Side-chain swaps in an antibody Fv against a bacterial CoA-binding domain-containing protein

The target was a bacterial CoA-binding domain-containing protein: MVALLDRPDTVVAVVGATDHPAKYGGIIYRDLRAKGVTVRAVNPYRDTVAGDPCWRSLADLPEPPTIVNIVVPPTRTLAVLEECSRLGLKAVWIQPGAADDAVHRYLDESDLTALVDACIMVPHLTRTPGNG

The starting Fv, with its heavy and light chains each numbered sequentially, was: VH: EVQLVESGAEVKKPGSSVKVSCKASGGSFSRYVISWVRQAPGQGLEWMGRILPILDTTRYAQKFQGRVTITADESTSTAYMELSSLRSEDTAVYYCARGLRPRRITYLGYWGQGTTVTVSS VL: QSALTQPASVSGSLGQSVTISCTGTSSDVGDLRYVSWYQQHPGKAPNLMIYDDNRASGVSNRFSGSKSGNTASLTISGLQAEDEADYYCSSAKPFGIAVFGGGTKLTVL

The predicted pose of the binder on its target:
């Protein structure tokens, strides 16, 4: 998973992205963007995040994401995982506090490659920062 | 208001390439998807691909992957579609179309007049 | 080939109503996301008529769109001679791909 994040062609969809300065969906989005990761904001309630286009759903993205980063409450995470399975998206990165027992059961029965209870901001990236 | 004007008709030999232009006027350019749709004589509409200029991202229909290239020039509000390795089956009218709403690939609200491309020996 | 199936032709008499169907036949279009309908007269570019259940600007209220399950419908009431044309549905596949139905030729009798 970490090696995938460091690839120059990786696209990360941040599900739960926002402009709120104190929320992890906003902190993560800006952090990855500043590191030169290609990021897409996914939030059904917003038109923009950090001045970038925001998309209502994963399916509405202009291209398939490489990694789906999940930054929503556990009650919404399961629906996002079901969407990933339906769309053929295999790599999911679930932030601390975003998983419950139902989420873990779904992952155990699925073919998803998952990182759970790990923060996507922690890994050190070796690539040069780019336009985000 | 919004207008799409395509380049003129072309006659091509098999194995060559064609590049059709689509100049947009009367509205914003970069935030709207420009799609390319073709129609062979007596046939239906066939979606080829599209570009979203503000992100410079493209998607192509599987059938055309590897033969089609769609580009945009924001400074001239012009999109281009280039189809290579032409065959007689590529004889068609080629339309550009702009989305009705920003960043949506559907709801093709504005259409060019169509460019006839004829591929013959 | 097309993930959207339309009847090849429909017909109706002046002043009557017709309905043209558009059915998603694969799992990636089965919920018919972002459905739109286009009218095309011979030798002309297509015109957007309906997007989801909304009429495009300038389109007569004789045209309406609806969806139930994996089938969308275009209904044309009070048929007029000028309604004789080809009609196409379109829907989205995920990640910025669109698809057209095969088209329906409407004949006004």
């Amino acid at each position: 998973m970490v090696a995938l994040l460091d690839r120059p062609d990786t696209v990360v969809a941040v599900v739960g992205a926002t402009d709120h300065p104190a929320k992890y969906g906003g902190i993560i989005y800006r952090d990855l963007r500043a590191k030169g990761v290609t990021v897409r904001a996914v939030n059904p309630y917003r038109d923009t995040v950090a001045g970038d286009p925001c998309w209502r759903s994963l399916a509405d993205l202009p291209e398939p994401p490489t990694i789906v980063n999940i930054v929503v409450p556990p009650t919404r995470t399961l629906a996002v995982l079901e969407e990933c399975s339906r769309l053929g998206l295999k790599a999911v990165w679930i932030q601390p506090g975003a998983a419950d027992d139902a989420v873990h059961r779904y992952l155990d029965e699925s073919d998803l490659t998952a990182l759970v209870d790990a923060c996507i901001m922690v890994p050190h990236l070796t690539r040069t920062p780019g336009n985000g | 208001e919004v207008q799409l004007v395509e380049s003129g008709a072309e006659v091509k030999k098999p194995g060559s390439s064609v590049k059709v232009s689509c100049k947009a006027s009367g509205g914003s350019f970069s935030r709207y998807v420009i799609s390319w749709v073709r129609q062979a004589p007596g046939q239906g509409l066939e979606w080829m691909g599209r570009i979203l200029p503000i992100l410079d991202t493209t998607r192509y229909a599987q059938k055309f992957q590897g033969r089609v290239t769609i580009t945009a020039d924001e400074s001239t509000s012009t999109a281009y579609m280039e189809l290579s390795s032409l065959r007689s089956e590529d004889t068609a009218v080629y339309y550009c179309a702009r989305g009705l709403r920003p960043r949506r690939i559907t709801y093709l609200g504005y259409w060019g007049q169509g460019t006839t491309v004829t591929v013959s020996s | 080939q097309s993930a959207l199936t339309q009847p090849a032709s429909v017909s109706g008499s002046l002043g009557q109503s017709v309905t043209i169907s558009c059915t998603g036949t694969s799992s990636d279009v089965g919920d018919l996301r972002y459905v739109s309908w286009y009218q095309q007269h011979p030798g002309k570019a297509p015109n957007l008529m309906i997007y989801d259940d909304n009429r495009a600007s300038g389109v007569s209220n004789r045209f309406s769109g609806s969806k139930s399950g994996n089938t969308a419908s275009l209904t044309i009431s009070g048929l007029q001679a000028e309604d004789e044309a080809d009609y196409y549905c379109s829907s989205a596949k995920p990640f910025g791909i669109a698809v057209f139905g095969g088209g329906t030729k409407l004949t006004v009798l």

Every structure and every effect on binding described here came from computation, not experiment.

Grafting a swap of heavy isoleucine 105 to phenylalanine onto the starting Fv improved its predicted grip on the target. In CDR-H3, the isoleucine had made no lasting contact, whereas the larger aromatic ring lay against target Pro62. Such rings often pair well with proline, though a new contact alone does not establish the cause of a gain. This variant became the working design, the best so far and the base for further swaps.

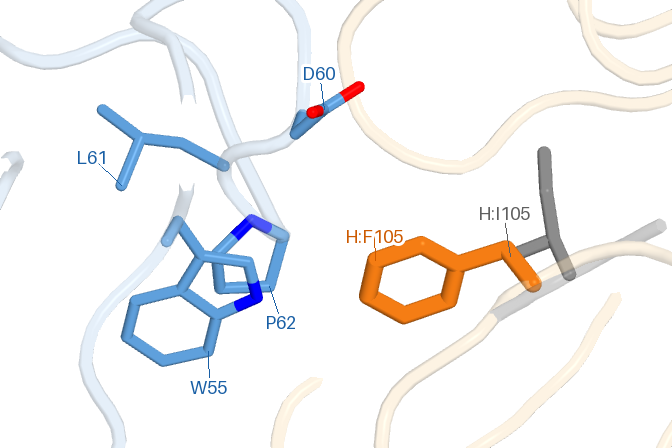
Heavy isoleucine 105 to phenylalanine, with the old side chain gray, the new one orange, and target Trp55, Asp60, Leu61 and Pro62 blue. Dashes in these pictures mark polar contacts in a single prediction; some don't hold up in repeat predictions, and the text doesn't count them.

With light phenylalanine 95 changed to isoleucine, predicted binding weakened sharply, and the swap was dropped. This CDR-L3 phenylalanine had nestled among target Leu61, Glu63, Pro64, Pro65, Leu87 and Leu89, its backbone hydrogen-bonded to that of target Ala59. The variant could not be placed reliably on the target. A smaller, branched side chain probably could not fill this broad, mostly nonpolar patch.

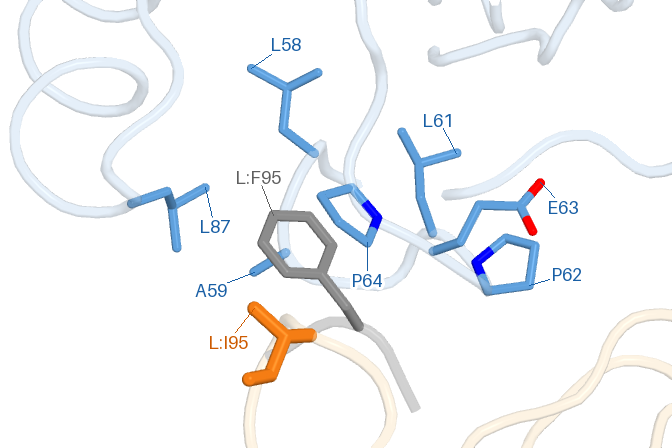
Light phenylalanine 95 to isoleucine, laid onto the earlier pose, with target residues including Ala59, Leu61, Pro64 and Leu87.

A design combining heavy arginine 101 to aspartate with heavy arginine 103 to valine was predicted to associate far less readily than the working design, which stayed in place. Within CDR-H3, position 101 had no stable contact before or after, while position 103 traded packing against target Pro53 for Trp55. That small shift hardly explained the loss. Removing positive charge near an acidic stretch of the target may have mattered, but neither swap could be singled out.

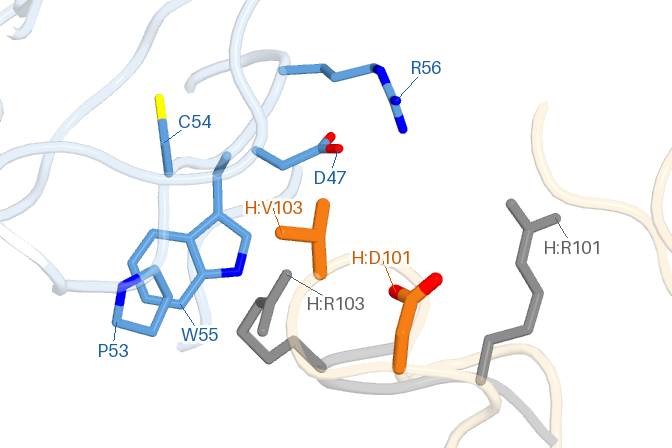
Heavy arginine 101 to aspartate and arginine 103 to valine, with target Asp47, Pro53, Cys54, Trp55 and Arg56.

Carrying heavy phenylalanine 105 to methionine, the binder was expected to attach about as firmly as before. Methionine rested on target Pro62 as the ring had, suggesting that aromatic character was not required here. The working design kept phenylalanine.

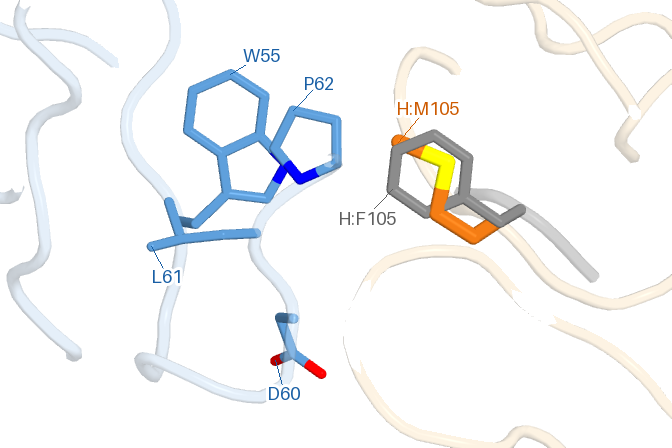
Heavy phenylalanine 105 to methionine, with target Trp55, Asp60, Leu61 and Pro62.

For predicted binding, heavy arginine 50 to tyrosine was highly detrimental, and it was not kept. The CDR-H2 arginine had donated a hydrogen bond to the backbone of target Pro62, and no trustworthy complex emerged without it. Tyrosine can also donate a hydrogen bond, but its rigid, neutral side chain presumably could not meet the carbonyl in the same way.

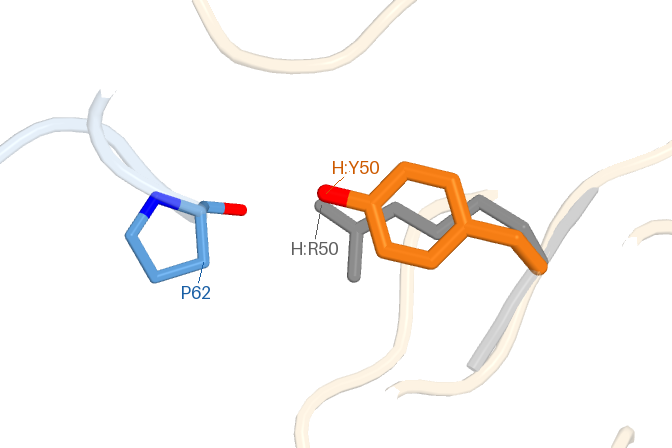
Heavy arginine 50 to tyrosine, laid onto the earlier pose, with target Pro62.

Versus the working design, light arginine 33 to glycine together with light phenylalanine 95 to proline was predicted to bind far worse. The binding orientation became uncertain, and both swaps were discarded. Glycine could not supply the CDR-L1 arginine's salt bridge to target Asp60, and proline lacked both the large ring that had covered the nonpolar patch and a backbone NH. Either swap could have contributed.

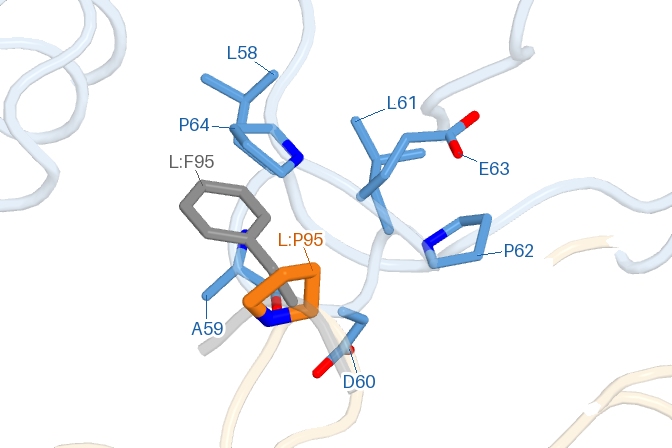
Light phenylalanine 95 to proline, laid onto the earlier pose, with target Leu58 through Pro64.

Grafting heavy phenylalanine 105 to valine onto the working design left its modelled grip about unchanged, so phenylalanine stayed. Valine made no lasting contact with target Pro62, and heavy Leu55 also came away from target Trp55. Both contacts therefore looked dispensable, and packing on Pro62 could not by itself explain why phenylalanine had outdone isoleucine.

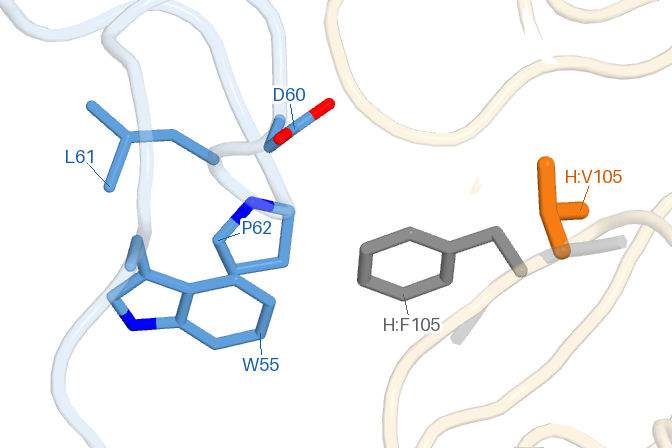
Heavy phenylalanine 105 to valine, with target Trp55, Asp60, Leu61 and Pro62.

With heavy arginine 101 to glycine and light glycine 96 to proline, computed binding weakened greatly, and neither swap was retained. Heavy Arg101 had held no stable contact and light Gly96 had only grazed target Leu61, yet the variant found no dependable placement. Proline may have distorted the backbone beside light Phe95, or losing the arginine may have altered the charge or shape of CDR-H3. The contacts could not decide between these readings.

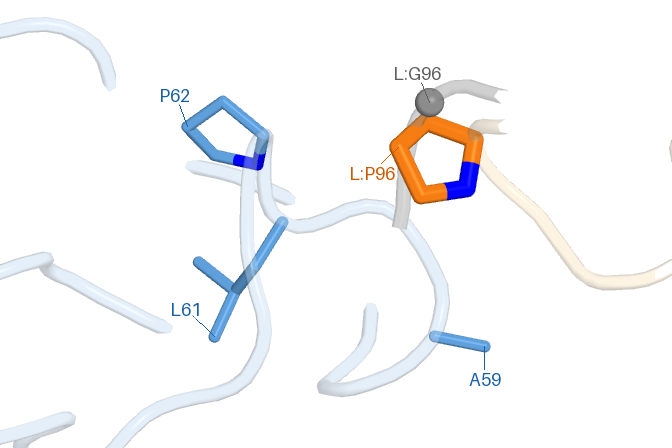
Light glycine 96 to proline, laid onto the earlier pose, with target Ala59, Leu61 and Pro62.

The design with heavy arginine 50 changed to phenylalanine was predicted to associate much less readily than the working design and was set aside. Its position on the target was unresolved. Phenylalanine had no side-chain donor for the backbone of target Pro62, and, as with tyrosine, aromatic bulk seemed a poor substitute for arginine.

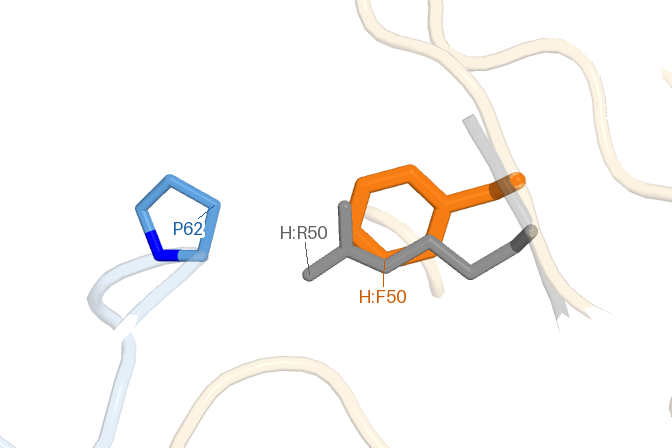
Heavy arginine 50 to phenylalanine, with target Pro62.

Carrying heavy arginine 59 to methionine and light arginine 33 to isoleucine, the binder was expected to attach less firmly, so both arginines stayed. Heavy Arg59 in CDR-H2 had brushed target Pro62, Glu63 and Pro64, while methionine brushed only Pro62. Light Ile33 gave up the salt bridge to target Asp60 and formed nothing lasting in its place. The missing charge pair seemed the likelier cause, although the swaps were not tested separately.

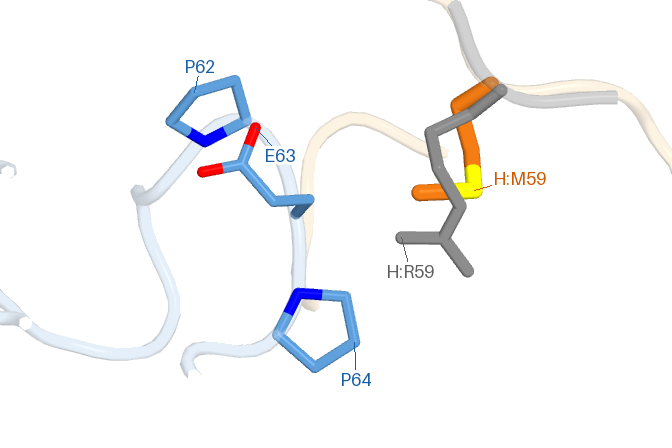
Heavy arginine 59 to methionine, with target Pro62, Glu63 and Pro64.

For modelled binding, heavy arginine 50 to leucine was severely detrimental, and it was rejected. Leucine's side chain could not hydrogen-bond to target Pro62, and again no reliable complex appeared. Aromatic and aliphatic replacements had now fared alike, suggesting that the site depended on arginine's reach, charge or hydrogen-bonding geometry.

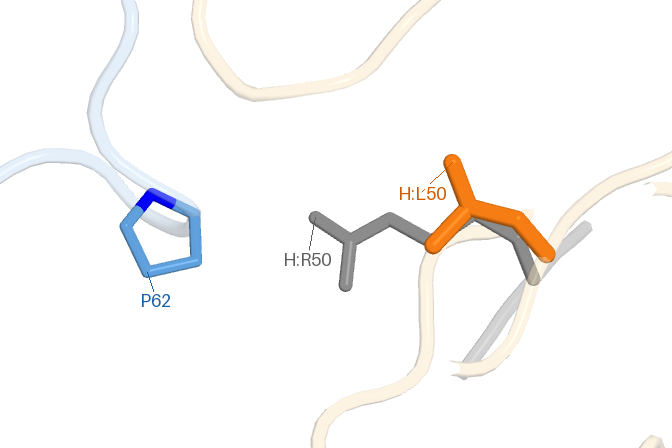
Heavy arginine 50 to leucine, with target Pro62.

Versus the working design, light proline 94 to glutamate was predicted to bind worse, and proline was kept. Both residues packed against target Ala59 and Leu87 from CDR-L3, and heavy Arg103 even gained a hydrogen bond to the backbone of target Cys54, so the contacts did not account for the decline. Proline's rigidity may have helped hold the neighbouring light Phe95 in position.

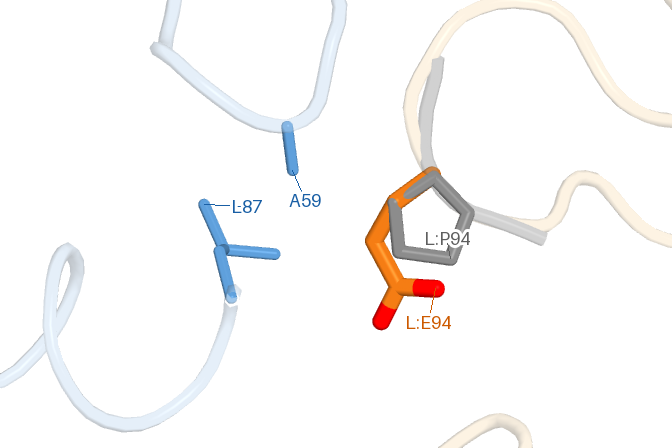
Light proline 94 to glutamate, with target Ala59 and Leu87.

Grafting heavy valine 33 to alanine and light isoleucine 97 to leucine onto the working design improved its predicted grip, and both swaps were carried forward. Neither position, in CDR-H1 and CDR-L3 respectively, had a stable target contact before or after. Elsewhere, heavy Arg103 gained packing and a salt bridge with target Asp47, plus a hydrogen bond to the backbone of target Cys54. The benefit was perhaps indirect, through the way the loops settled, and could not be assigned to either swap.

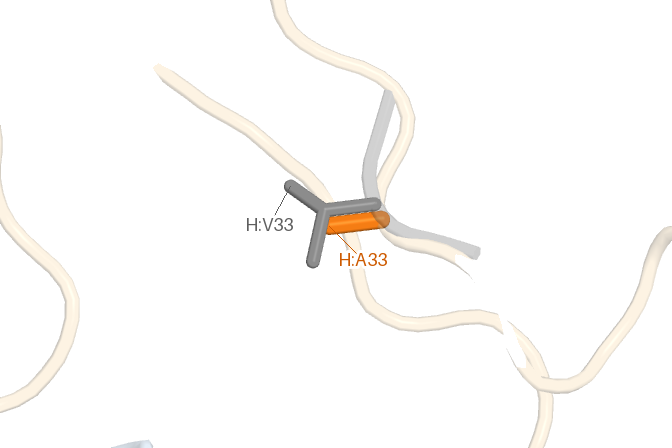
Heavy valine 33 to alanine, with no target residue near enough to be drawn.

With heavy arginine 103 changed to phenylalanine, predicted binding improved, and this became the working design. The arginine had lain against target Asp47, Pro53 and Trp55, formed a salt bridge with Asp47, and hydrogen-bonded to the backbones of Asp47 and Cys54. Phenylalanine kept the Pro53 packing and used its own backbone to hydrogen-bond to target Trp55, while light Gly96 lost a backbone hydrogen bond to target Leu61. An aromatic ring on proline may have been worth more than polar contacts that had to compete with water.

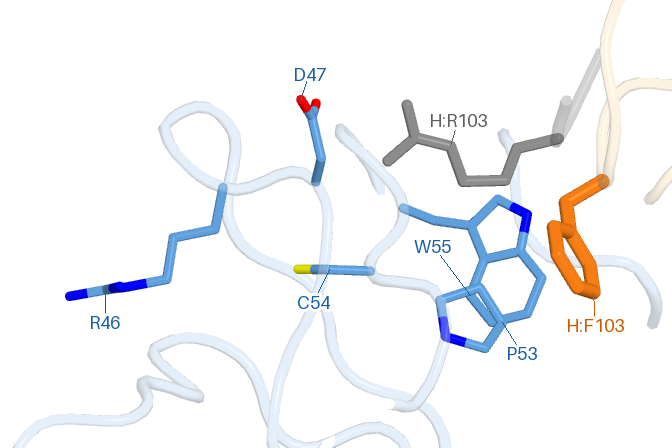
Heavy arginine 103 to phenylalanine, with target Arg46, Asp47, Pro53, Cys54 and Trp55.

The design with light proline 94 changed to glycine was computed to associate less readily than the working design and was not adopted. Proline had sat against target Ala59 and Leu87, whereas glycine only skimmed Ala59. The backbone hydrogen bond between light Gly96 and target Leu61 returned but did not make up the difference. Together with the glutamate result, this suggested a preference for a rigid, nonpolar residue here.

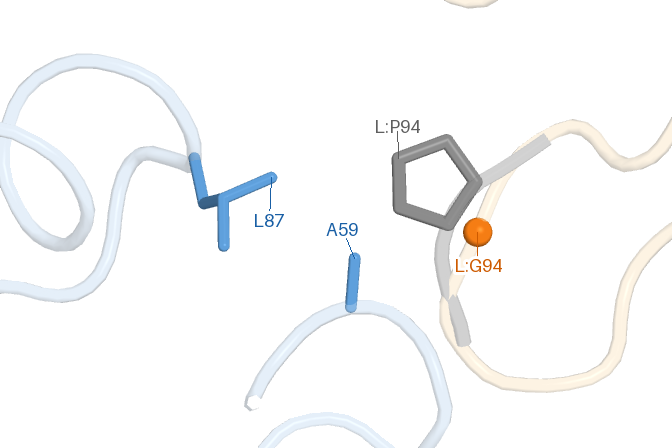
Light proline 94 to glycine, with target Ala59 and Leu87.

Carrying heavy phenylalanine 103 to arginine and heavy phenylalanine 105 to isoleucine, the binder was expected to attach less firmly, so both rings stayed. Heavy Arg103 still met target Pro53 but lacked the hydrogen bond to target Trp55, and heavy Ile105 lost touch with target Pro62. Heavy Leu55 gained packing against target Arg40, and light Gly96 regained its backbone bond to target Leu61, without offsetting the loss. The result agreed with the earlier single swaps that had introduced each ring.

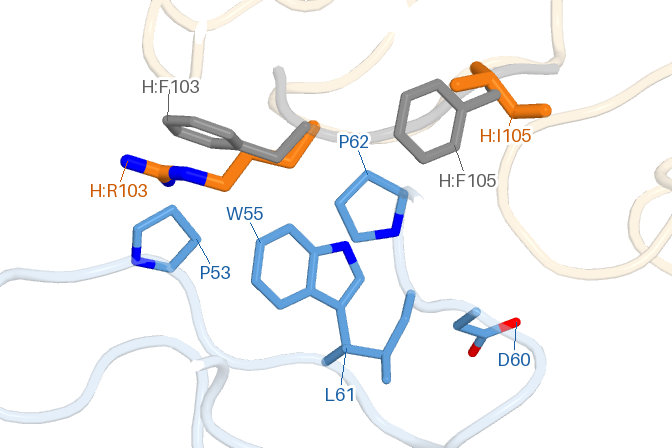
Heavy phenylalanine 103 to arginine and phenylalanine 105 to isoleucine, with target Pro53, Trp55, Asp60, Leu61 and Pro62.

The best design overall combined heavy valine 33 to alanine, heavy arginine 103 to phenylalanine, heavy isoleucine 105 to phenylalanine and light isoleucine 97 to leucine. It was predicted to bind far better than the start, and its interface was modelled with confidence.

Its sequence was: VH: EVQLVESGAEVKKPGSSVKVSCKASGGSFSRYAISWVRQAPGQGLEWMGRILPILDTTRYAQKFQGRVTITADESTSTAYMELSSLRSEDTAVYYCARGLRPFRFTYLGYWGQGTTVTVSS VL: QSALTQPASVSGSLGQSVTISCTGTSSDVGDLRYVSWYQQHPGKAPNLMIYDDNRASGVSNRFSGSKSGNTASLTISGLQAEDEADYYCSSAKPFGLAVFGGGTKLTVL

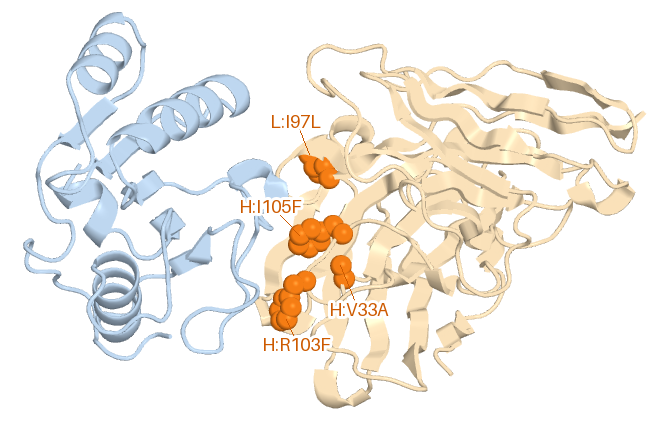
The whole final complex, with the target pale blue, the binder pale orange, and side chains that differ from the start as orange spheres.

The predictions favored a binder anchored on the target's stretch from Ala59 to Pro65 and the nearby Leu87 and Leu89. That meant a large aromatic ring at light 95 over the nonpolar patch, a rigid proline at light 94, and arginine at heavy 50 to reach the backbone of target Pro62. Target Asp60 was met by a salt bridge from light Arg33, which was never changed alone, and a hydrogen bond from light Tyr34, which was never changed at all. In CDR-H3, phenylalanine was preferred to arginine at heavy 103 against target Pro53, while heavy 105 accepted phenylalanine, methionine or valine about equally, with isoleucine less favored. Heavy Ala33 and light Leu97 helped as a pair without lasting contacts of their own.

The predictions disfavored shrinking light Phe95, replacing light Pro94 with a charged or flexible residue, and putting aromatic or aliphatic side chains at heavy 50. They also disfavored the paired swaps that removed heavy Arg101 or light Arg33, though each residue's share in those losses remained unresolved.